User: Which surface of the target does this nanobody cover? The target is an excisionase-family DNA binding domain protein from Clostridia.
Target: MRLGDLRDLPPFLTVEEAAELLRLKKRTAYDLVARGEIPSVRLGRFIRIPAASVIRMARLGELEEGGAGPEKHNS
Starting nanobody: QVQLVESGGRLVQTGGSLRLSCAASGDTDSIVSMGWFRQAPGKEREFVAAIIMIRGLTYYADSVAGRFTISRDNAKNTVALQMNSLKPEDTAIYYCAAKSVSGGGVFRVYWGQGTQVTVSS

Co-folded model of the target and the binder:
């Protein structure tokens, strides 16, 4: 197991921090937040991104689609 | 588009060790995570291990935790799977997978062709 883990992330990220984790350009991240495709919350005057949501978007294993073979997991 | 090439699969004895490697090419700037899945004959493909590229956050299936280690190579967009204490039930085709984001913010999973690992009794 790599020594870095999810516990080192703050519970809420800036849009720019979320973009970094998702390897998105800043403009794309702001666009996705505006469209509701990256979940966001309002904390006072600021828009913040739940870190857990970003990790779910980035990780493998929960939403894998497609495949090398003829079978898909949900078909 | 992302292409993935696995290497390192071979025959090893029970209790042995093996290191797999996966190199990504193409639109590698879009890759957010990479990982390994495996498929034994007659079984569904199952998750083994993954890493989120920017922060190096790793996670494992329960069946391999403590025995397998996923790591990121010094070169970007290459990952390795160190497999220790191998058991016959680890016999499978191991597939590298990469989750990427396209210009429109669409996430997709890309797969390698697989590398065979066989663990003999």
């Amino acid at each position: 197991m790599r020594l870095g883990d999810l516990r080192d992330l703050p519970p809420f990220l800036t849009v720019e921090e979320a973009a970094e984790l998702l390897r998105l350009k800043k403009r794309t991240a702001y666009d996705l937040v505006a469209r509701g495709e990256i979940p966001s919350v309002r904390l006072g005057r600021f828009i913040r991104i739940p870190a857990a949501s970003v990790i779910r978007m980035a990780r493998l294993g929960e939403l894998e689609e497609g495949g090398a073979g003829p079978e898909k997991h949900n078909s | 588009q992302v292409q993935l090439v696995e290497s390192g699969g071979r025959l090893v004895q029970t209790g042995g060790s093996l290191r797999l490697s996966c190199a990504a090419s193409g639109d590698t700037d879009s890759i957010v995570s990479m990982g390994w899945f495996r498929q034994a004959p007659g079984k569904e493909r199952e998750f083994v291990a993954a890493i989120i590229m920017i922060r190096g956050l790793t996670y494992y299936a329960d069946s391999v935790a403590g025995r397998f280690t996923i790591s990121r190579d010094n070169a970007k967009n290459t990952v390795a799977l160190q497999m220790n204490s191998l058991k016959p039930e680890d016999t499978a085709i191991y597939y590298c997978a990469a989750k990427s984001v396209s210009g429109g913010g669409v996430f997709r999973v890309y797969w390698g062709q697989g590398t065979q690992v066989t663990v003999s009794s």

Expert: It covers a largely hydrophobic patch formed by target Leu21, Leu22, Ile55, Met57, Ala58 and Leu60, with Arg23 and Leu6 at the margins. All structures and outcomes here are computed predictions, not measurements. Numbering runs sequentially along each chain, without an antibody scheme.

User: Would the p.Leu57Pro/p.Ala97Val/p.Phe107Trp mutant bind better or worse than the starting design?

Expert: Worse, by prediction. Originally, binder Leu57 in CDR2 rests against target Gly4, Asp5 and Leu6, while in CDR3 Ala97 meets target Leu60 and Phe107 meets target Leu22 and Met57. The mutant has no reliable pose. Backbone strain from proline or crowding by the larger residues could be responsible.

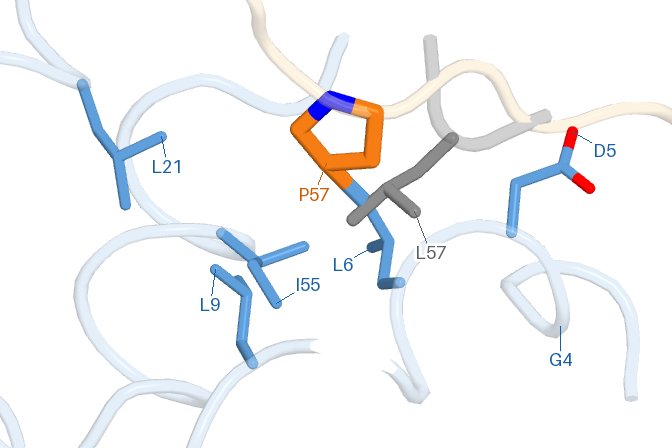
The p.Leu57Pro site near target Gly4, Asp5 and Leu6, with the old side chain gray, the new one orange and target residues blue. The close-ups each come from a single predicted structure, whose polar contacts are dashed; the text counts only contacts that most of the models share.

User: In which direction does p.Ser33Ala/p.Ala50Pro/p.Gly103Leu push binding?

Expert: Downward, in the prediction. Binder Ser33 in CDR1 hydrogen-bonds to the backbone of target Ala58, Ala50 in CDR2 contacts target Leu60, and Gly103 in CDR3 grazes target Thr28. Alanine lacks serine's hydroxyl, but with three replacements and no trustworthy pose, the cause stays open.

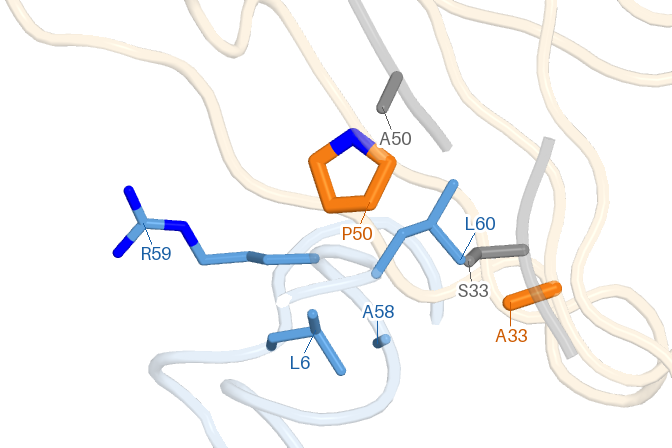
The p.Ser33Ala and p.Ala50Pro sites near target Ala58, Arg59 and Leu60.

User: Does p.Ser33Arg improve complementarity at the interface?

Expert: No, predicted binding worsens greatly, and the binder cannot be placed with confidence. Serine's short reach to the backbone of target Ala58 suggests a tight space, ill suited to long, charged arginine. The starting design remains the current lead.

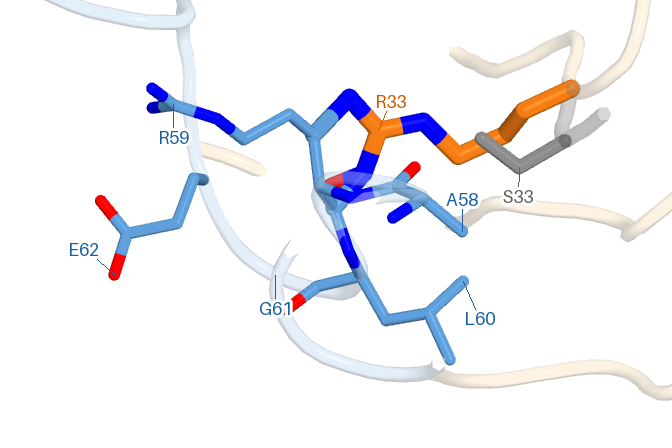
The p.Ser33Arg site near target Ala58, Arg59 and Leu60.

User: Is the nanobody a worse binder after p.Gly103Asp?

Expert: No, it is predicted to bind better. Where glycine only brushes target Thr28, the backbone of binder Asp103 hydrogen-bonds to it, and the pose shifts. Aspartate may steady the flexible CDR3 beside this polar residue. This mutant becomes the current lead.

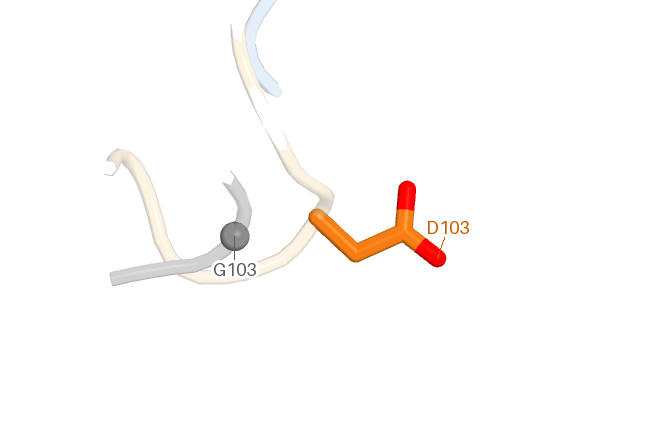
The p.Gly103Asp site, with no target residue close enough to draw.

User: Is the binder improved by p.Ala98Val?

Expert: It appears not; predicted binding is about the same. Either residue at this CDR3 position hardly reaches target Leu60, so the added bulk seems to buy nothing. The pose moves and binder Leu57 loses target Asp5. The current lead stays.

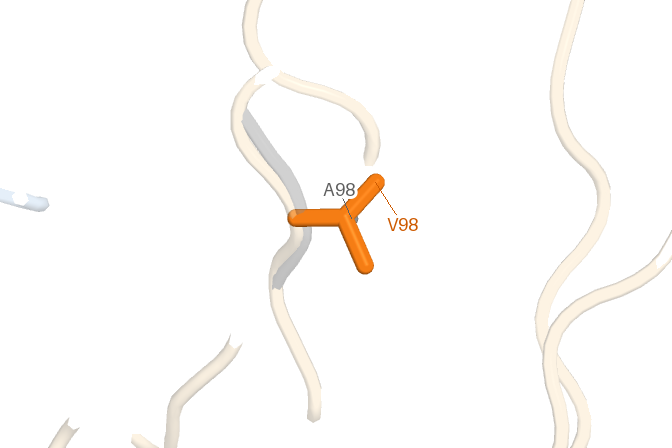
The p.Ala98Val site, with the old binder laid onto the new pose and no target residue close enough to draw.

User: Would p.Val32Thr/p.Ala98Gln/p.Gly104Val bind better or worse than the current lead?

Expert: Neither; the prediction is about level. In CDR1, Thr32 keeps valine's contacts with target Leu22, Arg23 and Ala58 and adds a hydrogen bond to the Ala58 backbone. Binder positions 98 and 104 remain peripheral. In a shifted pose, binder Ser33 gains contacts with target Arg59 and Leu60, while binder Ile52 loses target Ala58. Nothing is carried forward.

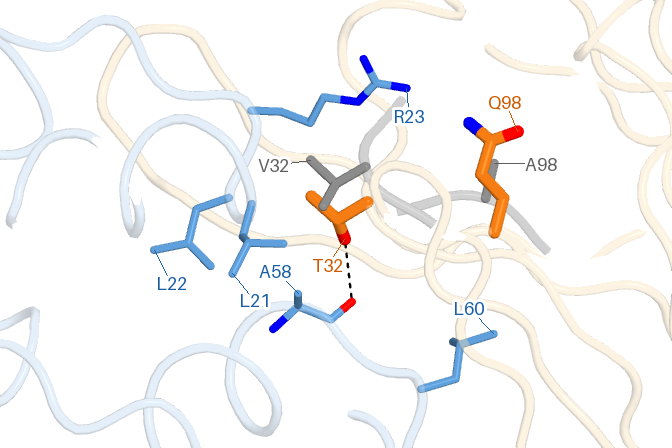
The p.Val32Thr and p.Ala98Gln sites near target Leu22, Arg23, Ala58 and Leu60.

User: Which way does p.Ile54Thr push binding?

Expert: Upward, by prediction. Binder Ile54 in CDR2 lies against target Glu20 and Arg23. Threonine contacts target Leu21 and Arg23 and hydrogen-bonds to the Leu21 backbone, so a small hydroxyl side chain seems to suit this partly polar edge. The pose adjusts, bringing framework Phe47 onto target Gly61. This is now the current lead.

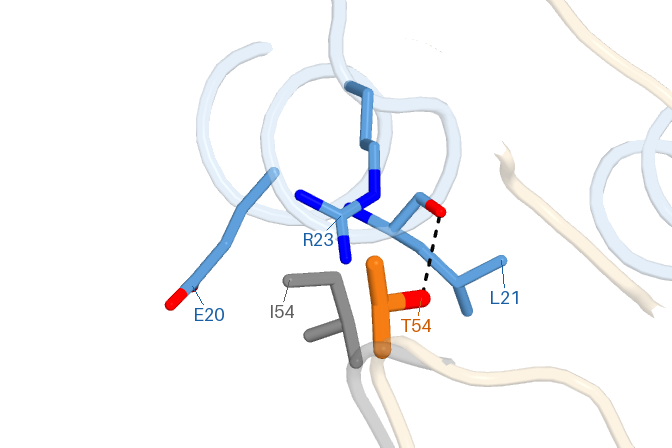
The p.Ile54Thr site near target Glu20, Leu21 and Arg23.

User: Does p.Ser33Thr/p.Val101Gly/p.Gly105Leu improve complementarity?

Expert: Yes, predicted binding improves. Binder Thr33 keeps the hydrogen bond to target Ala58 and adds contact with target Leu60. In CDR3, Gly101 gives up valine's contact with target Arg23, while Leu105 nestles among target Leu32, Glu37, Ile38 and Met57, where glycine only skims the surface.

Elsewhere, binder Phe47, Ile52 and Thr58 gain contacts with target Met1, Leu21 and Asp5, respectively. Binder Ile52 loses target Ala58, Phe107 loses target Leu22, and the Asp103 backbone bond to target Thr28 goes. This mutant alone cannot apportion credit, but all three replacements enter the current lead.

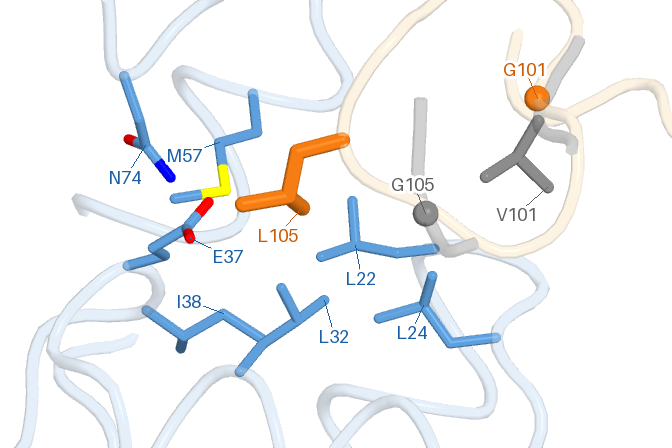
The p.Gly105Leu and p.Val101Gly sites near target Leu24, Leu32, Glu37, Ile38 and Met57.

User: Is it a worse binder after p.Leu105Gly?

Expert: Yes, it is predicted to bind worse. Glycine vacates the hollow lined by target Leu32, Glu37, Ile38 and Met57, and binder Thr58 loses its backbone bond to target Asp5. This reversal isolates binder Leu105 as a contributor, probably through burial of hydrophobic surface, so leucine stays.

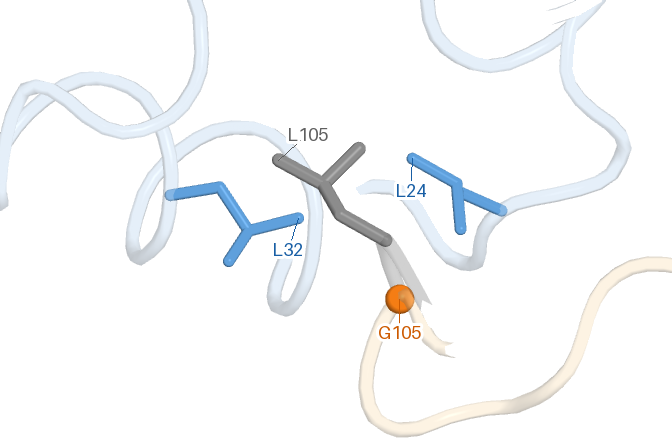
The p.Leu105Gly site near target Leu24 and Leu32, with the old binder laid onto the new pose.

User: Is the binder improved by p.Arg108Glu?

Expert: Apparently not; predicted binding hardly changes. Neither residue at this CDR3 position holds a lasting target contact, which may be why reversing the charge matters so little. Binder Tyr95 picks up target Pro70, but the current lead is unchanged.

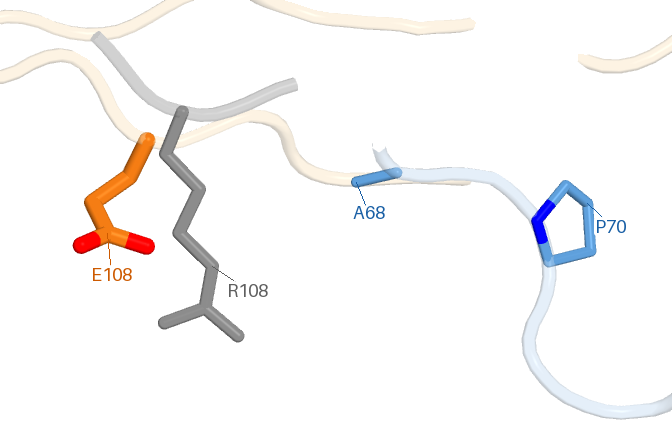
The p.Arg108Glu site near target Ala68 and Pro70.

User: Would p.Leu57Phe bind better or worse than the current lead?

Expert: Worse, as modelled. Binder Leu57 sits against target Asp5, Leu6 and Leu9, and phenylalanine keeps only the two leucines. Binder Thr58, Asp62 and Ala65 also lose interactions with target Asp5, Met1 and Arg2, respectively. The ring may disturb how the target's N-terminal segment lies along the binder.

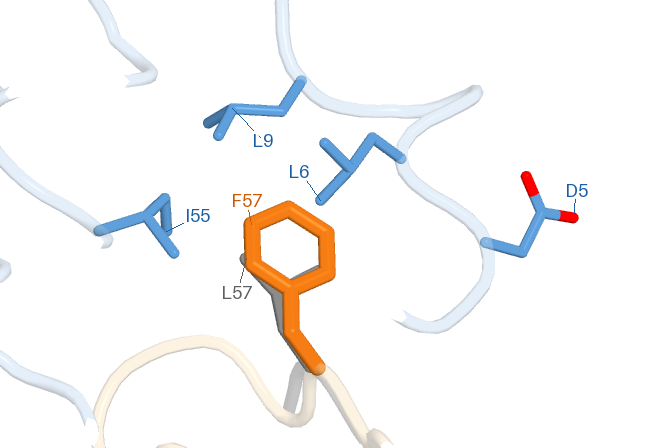
The p.Leu57Phe site near target Asp5, Leu6 and Leu9.

User: In which direction does p.Leu57Asp push binding?

Expert: Steeply downward, in the prediction, and no dependable pose emerges. Aspartate would put a negative charge against target Leu6 and Leu9 and near the like-charged Asp5. The site seems to need both leucine's hydrophobicity and its shape.

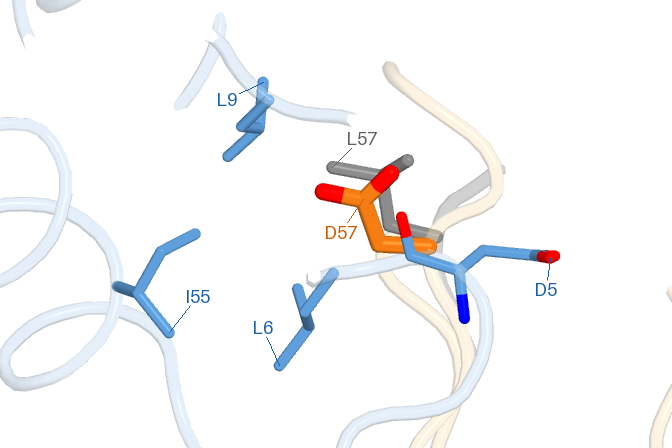
The p.Leu57Asp site near target Asp5, Leu6 and Leu9, with the mutant laid onto the earlier design's pose.

User: Does p.Arg55Leu improve complementarity?

Expert: No, predicted binding worsens. Binder Arg55 in CDR2 leans on target Leu21, and leucine keeps that contact while adding target Leu9. However, the pose shifts, and binder Phe47, Ile52 and Leu57 lose target Met1, Leu21 and Asp5, respectively. The local gain may come at the expense of the wider fit.

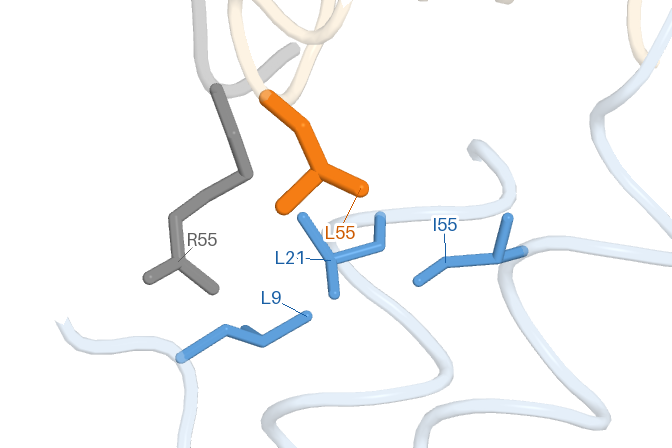
The p.Arg55Leu site near target Leu9, Leu21 and Ile55.

User: Is it a worse binder after p.Arg55Asp?

Expert: Yes, it is predicted to bind far worse, and its placement becomes uncertain. Aspartate lacks arginine's long aliphatic stem for covering target Leu21, and it brings negative charge near target Glu20. Since leucine also falls short, length or positive charge may matter here. The current lead keeps Arg55.

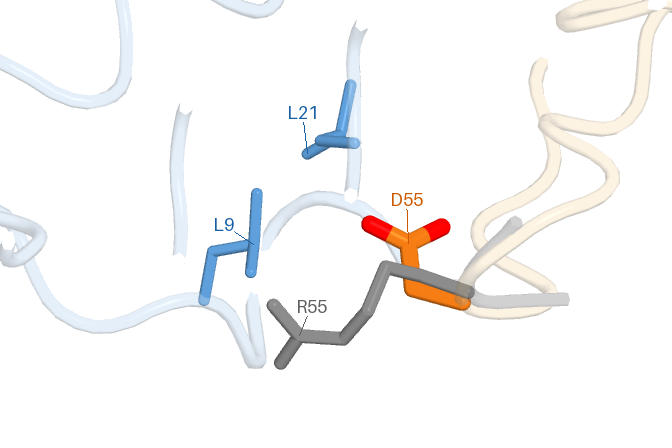
The p.Arg55Asp site near target Leu9 and Leu21, with the mutant laid onto the earlier design's pose.

User: Is the binder improved by p.Leu105Phe?

Expert: It appears not; predicted binding falls sharply. Phenylalanine retains target Leu32 but loses Glu37, Ile38 and Met57, and binder Asp103 no longer rests on target Thr28. New contacts from binder Phe107 and Trp111 do not compensate. The hollow that glycine leaves empty seems too tight for a rigid ring.

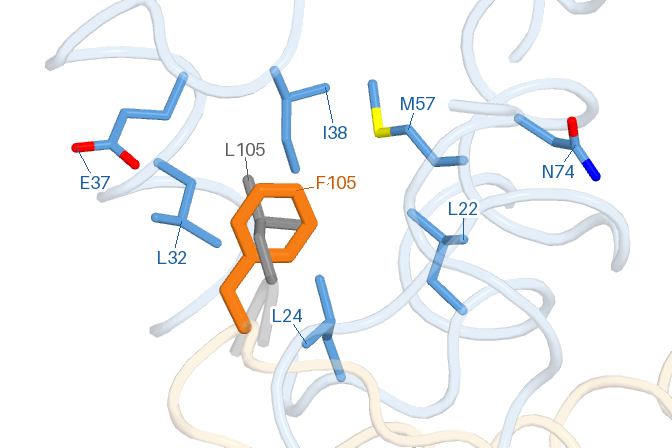
The p.Leu105Phe site near target Leu32, Glu37, Ile38 and Met57.

User: Would p.Asp103Gly/p.Gly104Tyr/p.Val106Lys bind better or worse than the current lead?

Expert: Worse, by prediction. In the current lead, binder Asp103 hydrogen-bonds to target Thr28 and the Lys25 backbone, and glycine forfeits both bonds. Binder Tyr104 reaches target Thr28, while position 106 stays out of steady contact. Binder Thr54 and Arg55 gain polar links to target Glu20, but Leu105 loses target Ile38. Removing aspartate is a plausible cause, though this mutant does not isolate it.

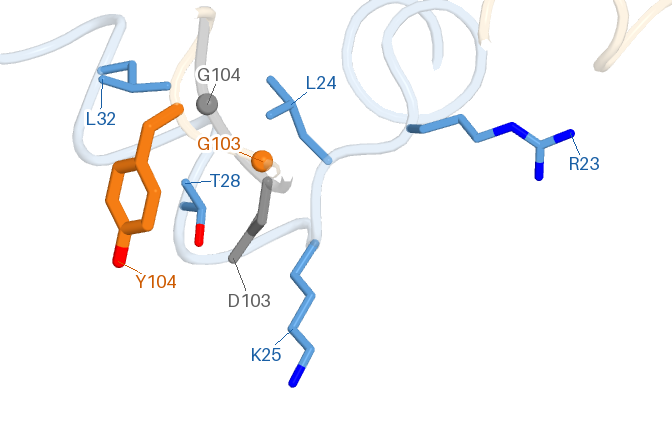
The p.Asp103Gly and p.Gly104Tyr sites near target Leu24, Lys25 and Thr28.

User: Which way does p.Gly104Asn push binding?

Expert: Nowhere; predicted binding stays roughly put. Like glycine, asparagine merely brushes target Leu24, so this CDR3 position seems to offer little grip. Binder Ile52 loses target Leu21 without evident cost. The current lead keeps glycine.

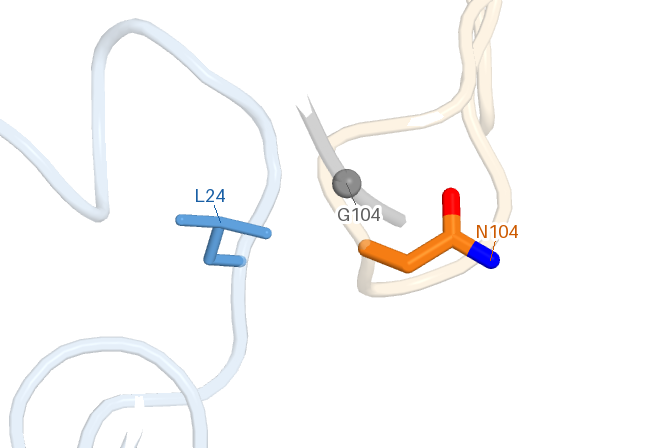
The p.Gly104Asn site near target Leu24.

User: Does p.Val32Leu improve complementarity?

Expert: No, modelled binding worsens. Binder Val32 spans target Leu22, Arg23 and Ala58, and leucine loses Ala58. Binder Ile52 and Leu105 also let go of target Leu21 and Ile38, respectively. Threonine preserves valine's contacts in the earlier mutant, so a compact, beta-branched shape probably fits best.

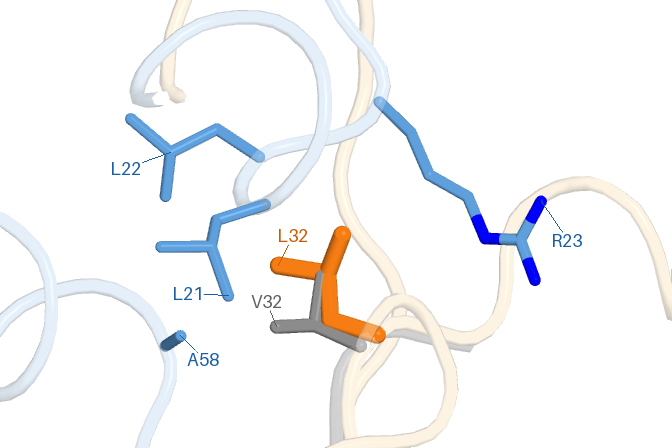
The p.Val32Leu site near target Leu22, Arg23 and Ala58.

User: Is it a worse binder after p.Thr54Leu/p.Asp103Leu/p.Phe107Tyr?

Expert: Yes, it is predicted to bind much worse. Binder Leu54 lies against target Glu20 and Arg23 without threonine's bond to the Leu21 backbone, and binder Leu103 loses hold of target Lys25 and Thr28. Binder Tyr107 adds a hydrogen bond to the backbone of target Leu22, which phenylalanine only grazes. The loss of both polar anchors probably outweighs that, although the effects cannot be separated.

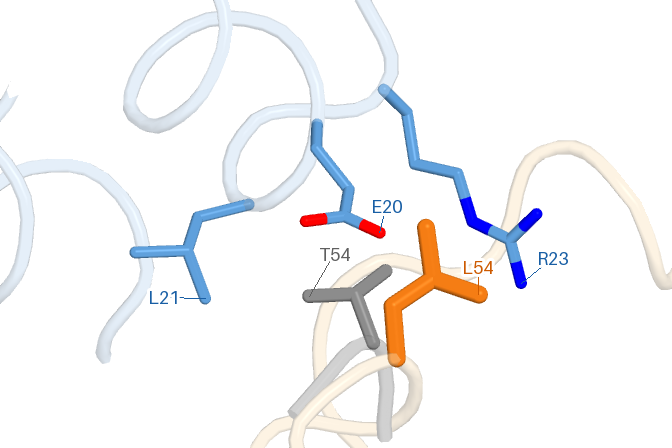
The p.Thr54Leu site near target Glu20, Leu21 and Arg23.

User: Which design is best overall, and what does this target want from a binder?

Expert: The best carries p.Ser33Thr/p.Ile54Thr/p.Val101Gly/p.Gly103Asp/p.Gly105Leu. It is predicted to bind far better than the start, with a confidently modelled interface.
Final nanobody: QVQLVESGGRLVQTGGSLRLSCAASGDTDSIVTMGWFRQAPGKEREFVAAIIMTRGLTYYADSVAGRFTISRDNAKNTVALQMNSLKPEDTAIYYCAAKSGSDGLVFRVYWGQGTQVTVSS

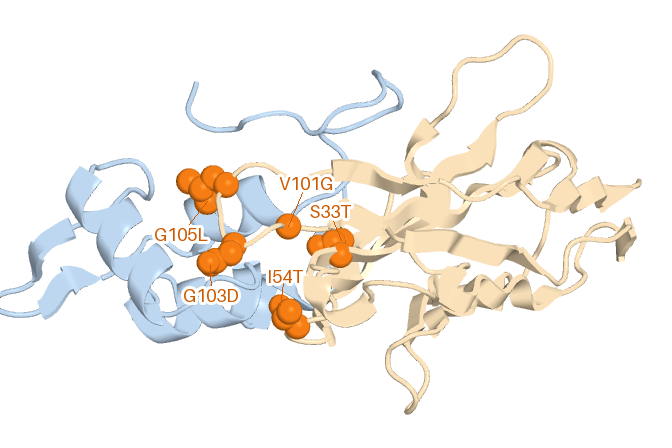
The final complex, with the target pale blue, the binder pale orange and side chains that differ from the start as orange spheres.

The predictions favor closely fitting aliphatic side chains at three binder positions: Val32 against target Leu22 and Ala58, Leu57 against target Leu6 and Leu9, and Leu105 among target Leu32, Ile38 and Met57. Binder Arg55 is preferred over target Leu21. Binder Phe37, Tyr59, Ala97, Lys99 and Val109 gather around target Leu60, though none is tested alone.

They also favor short polar side chains where the target offers hydrogen bonds: serine or threonine at binder position 33 for the Ala58 backbone, threonine at 54 for the Leu21 backbone, and aspartate at 103 for Lys25 and Thr28.

By the same predictions, the things to avoid are arginine at 33, leucine at 32 or 55, aspartate at 55 or 57, phenylalanine at 57 or 105, and an empty hollow at 105. Single replacements at binder positions 98, 104 and 108 make little predicted difference.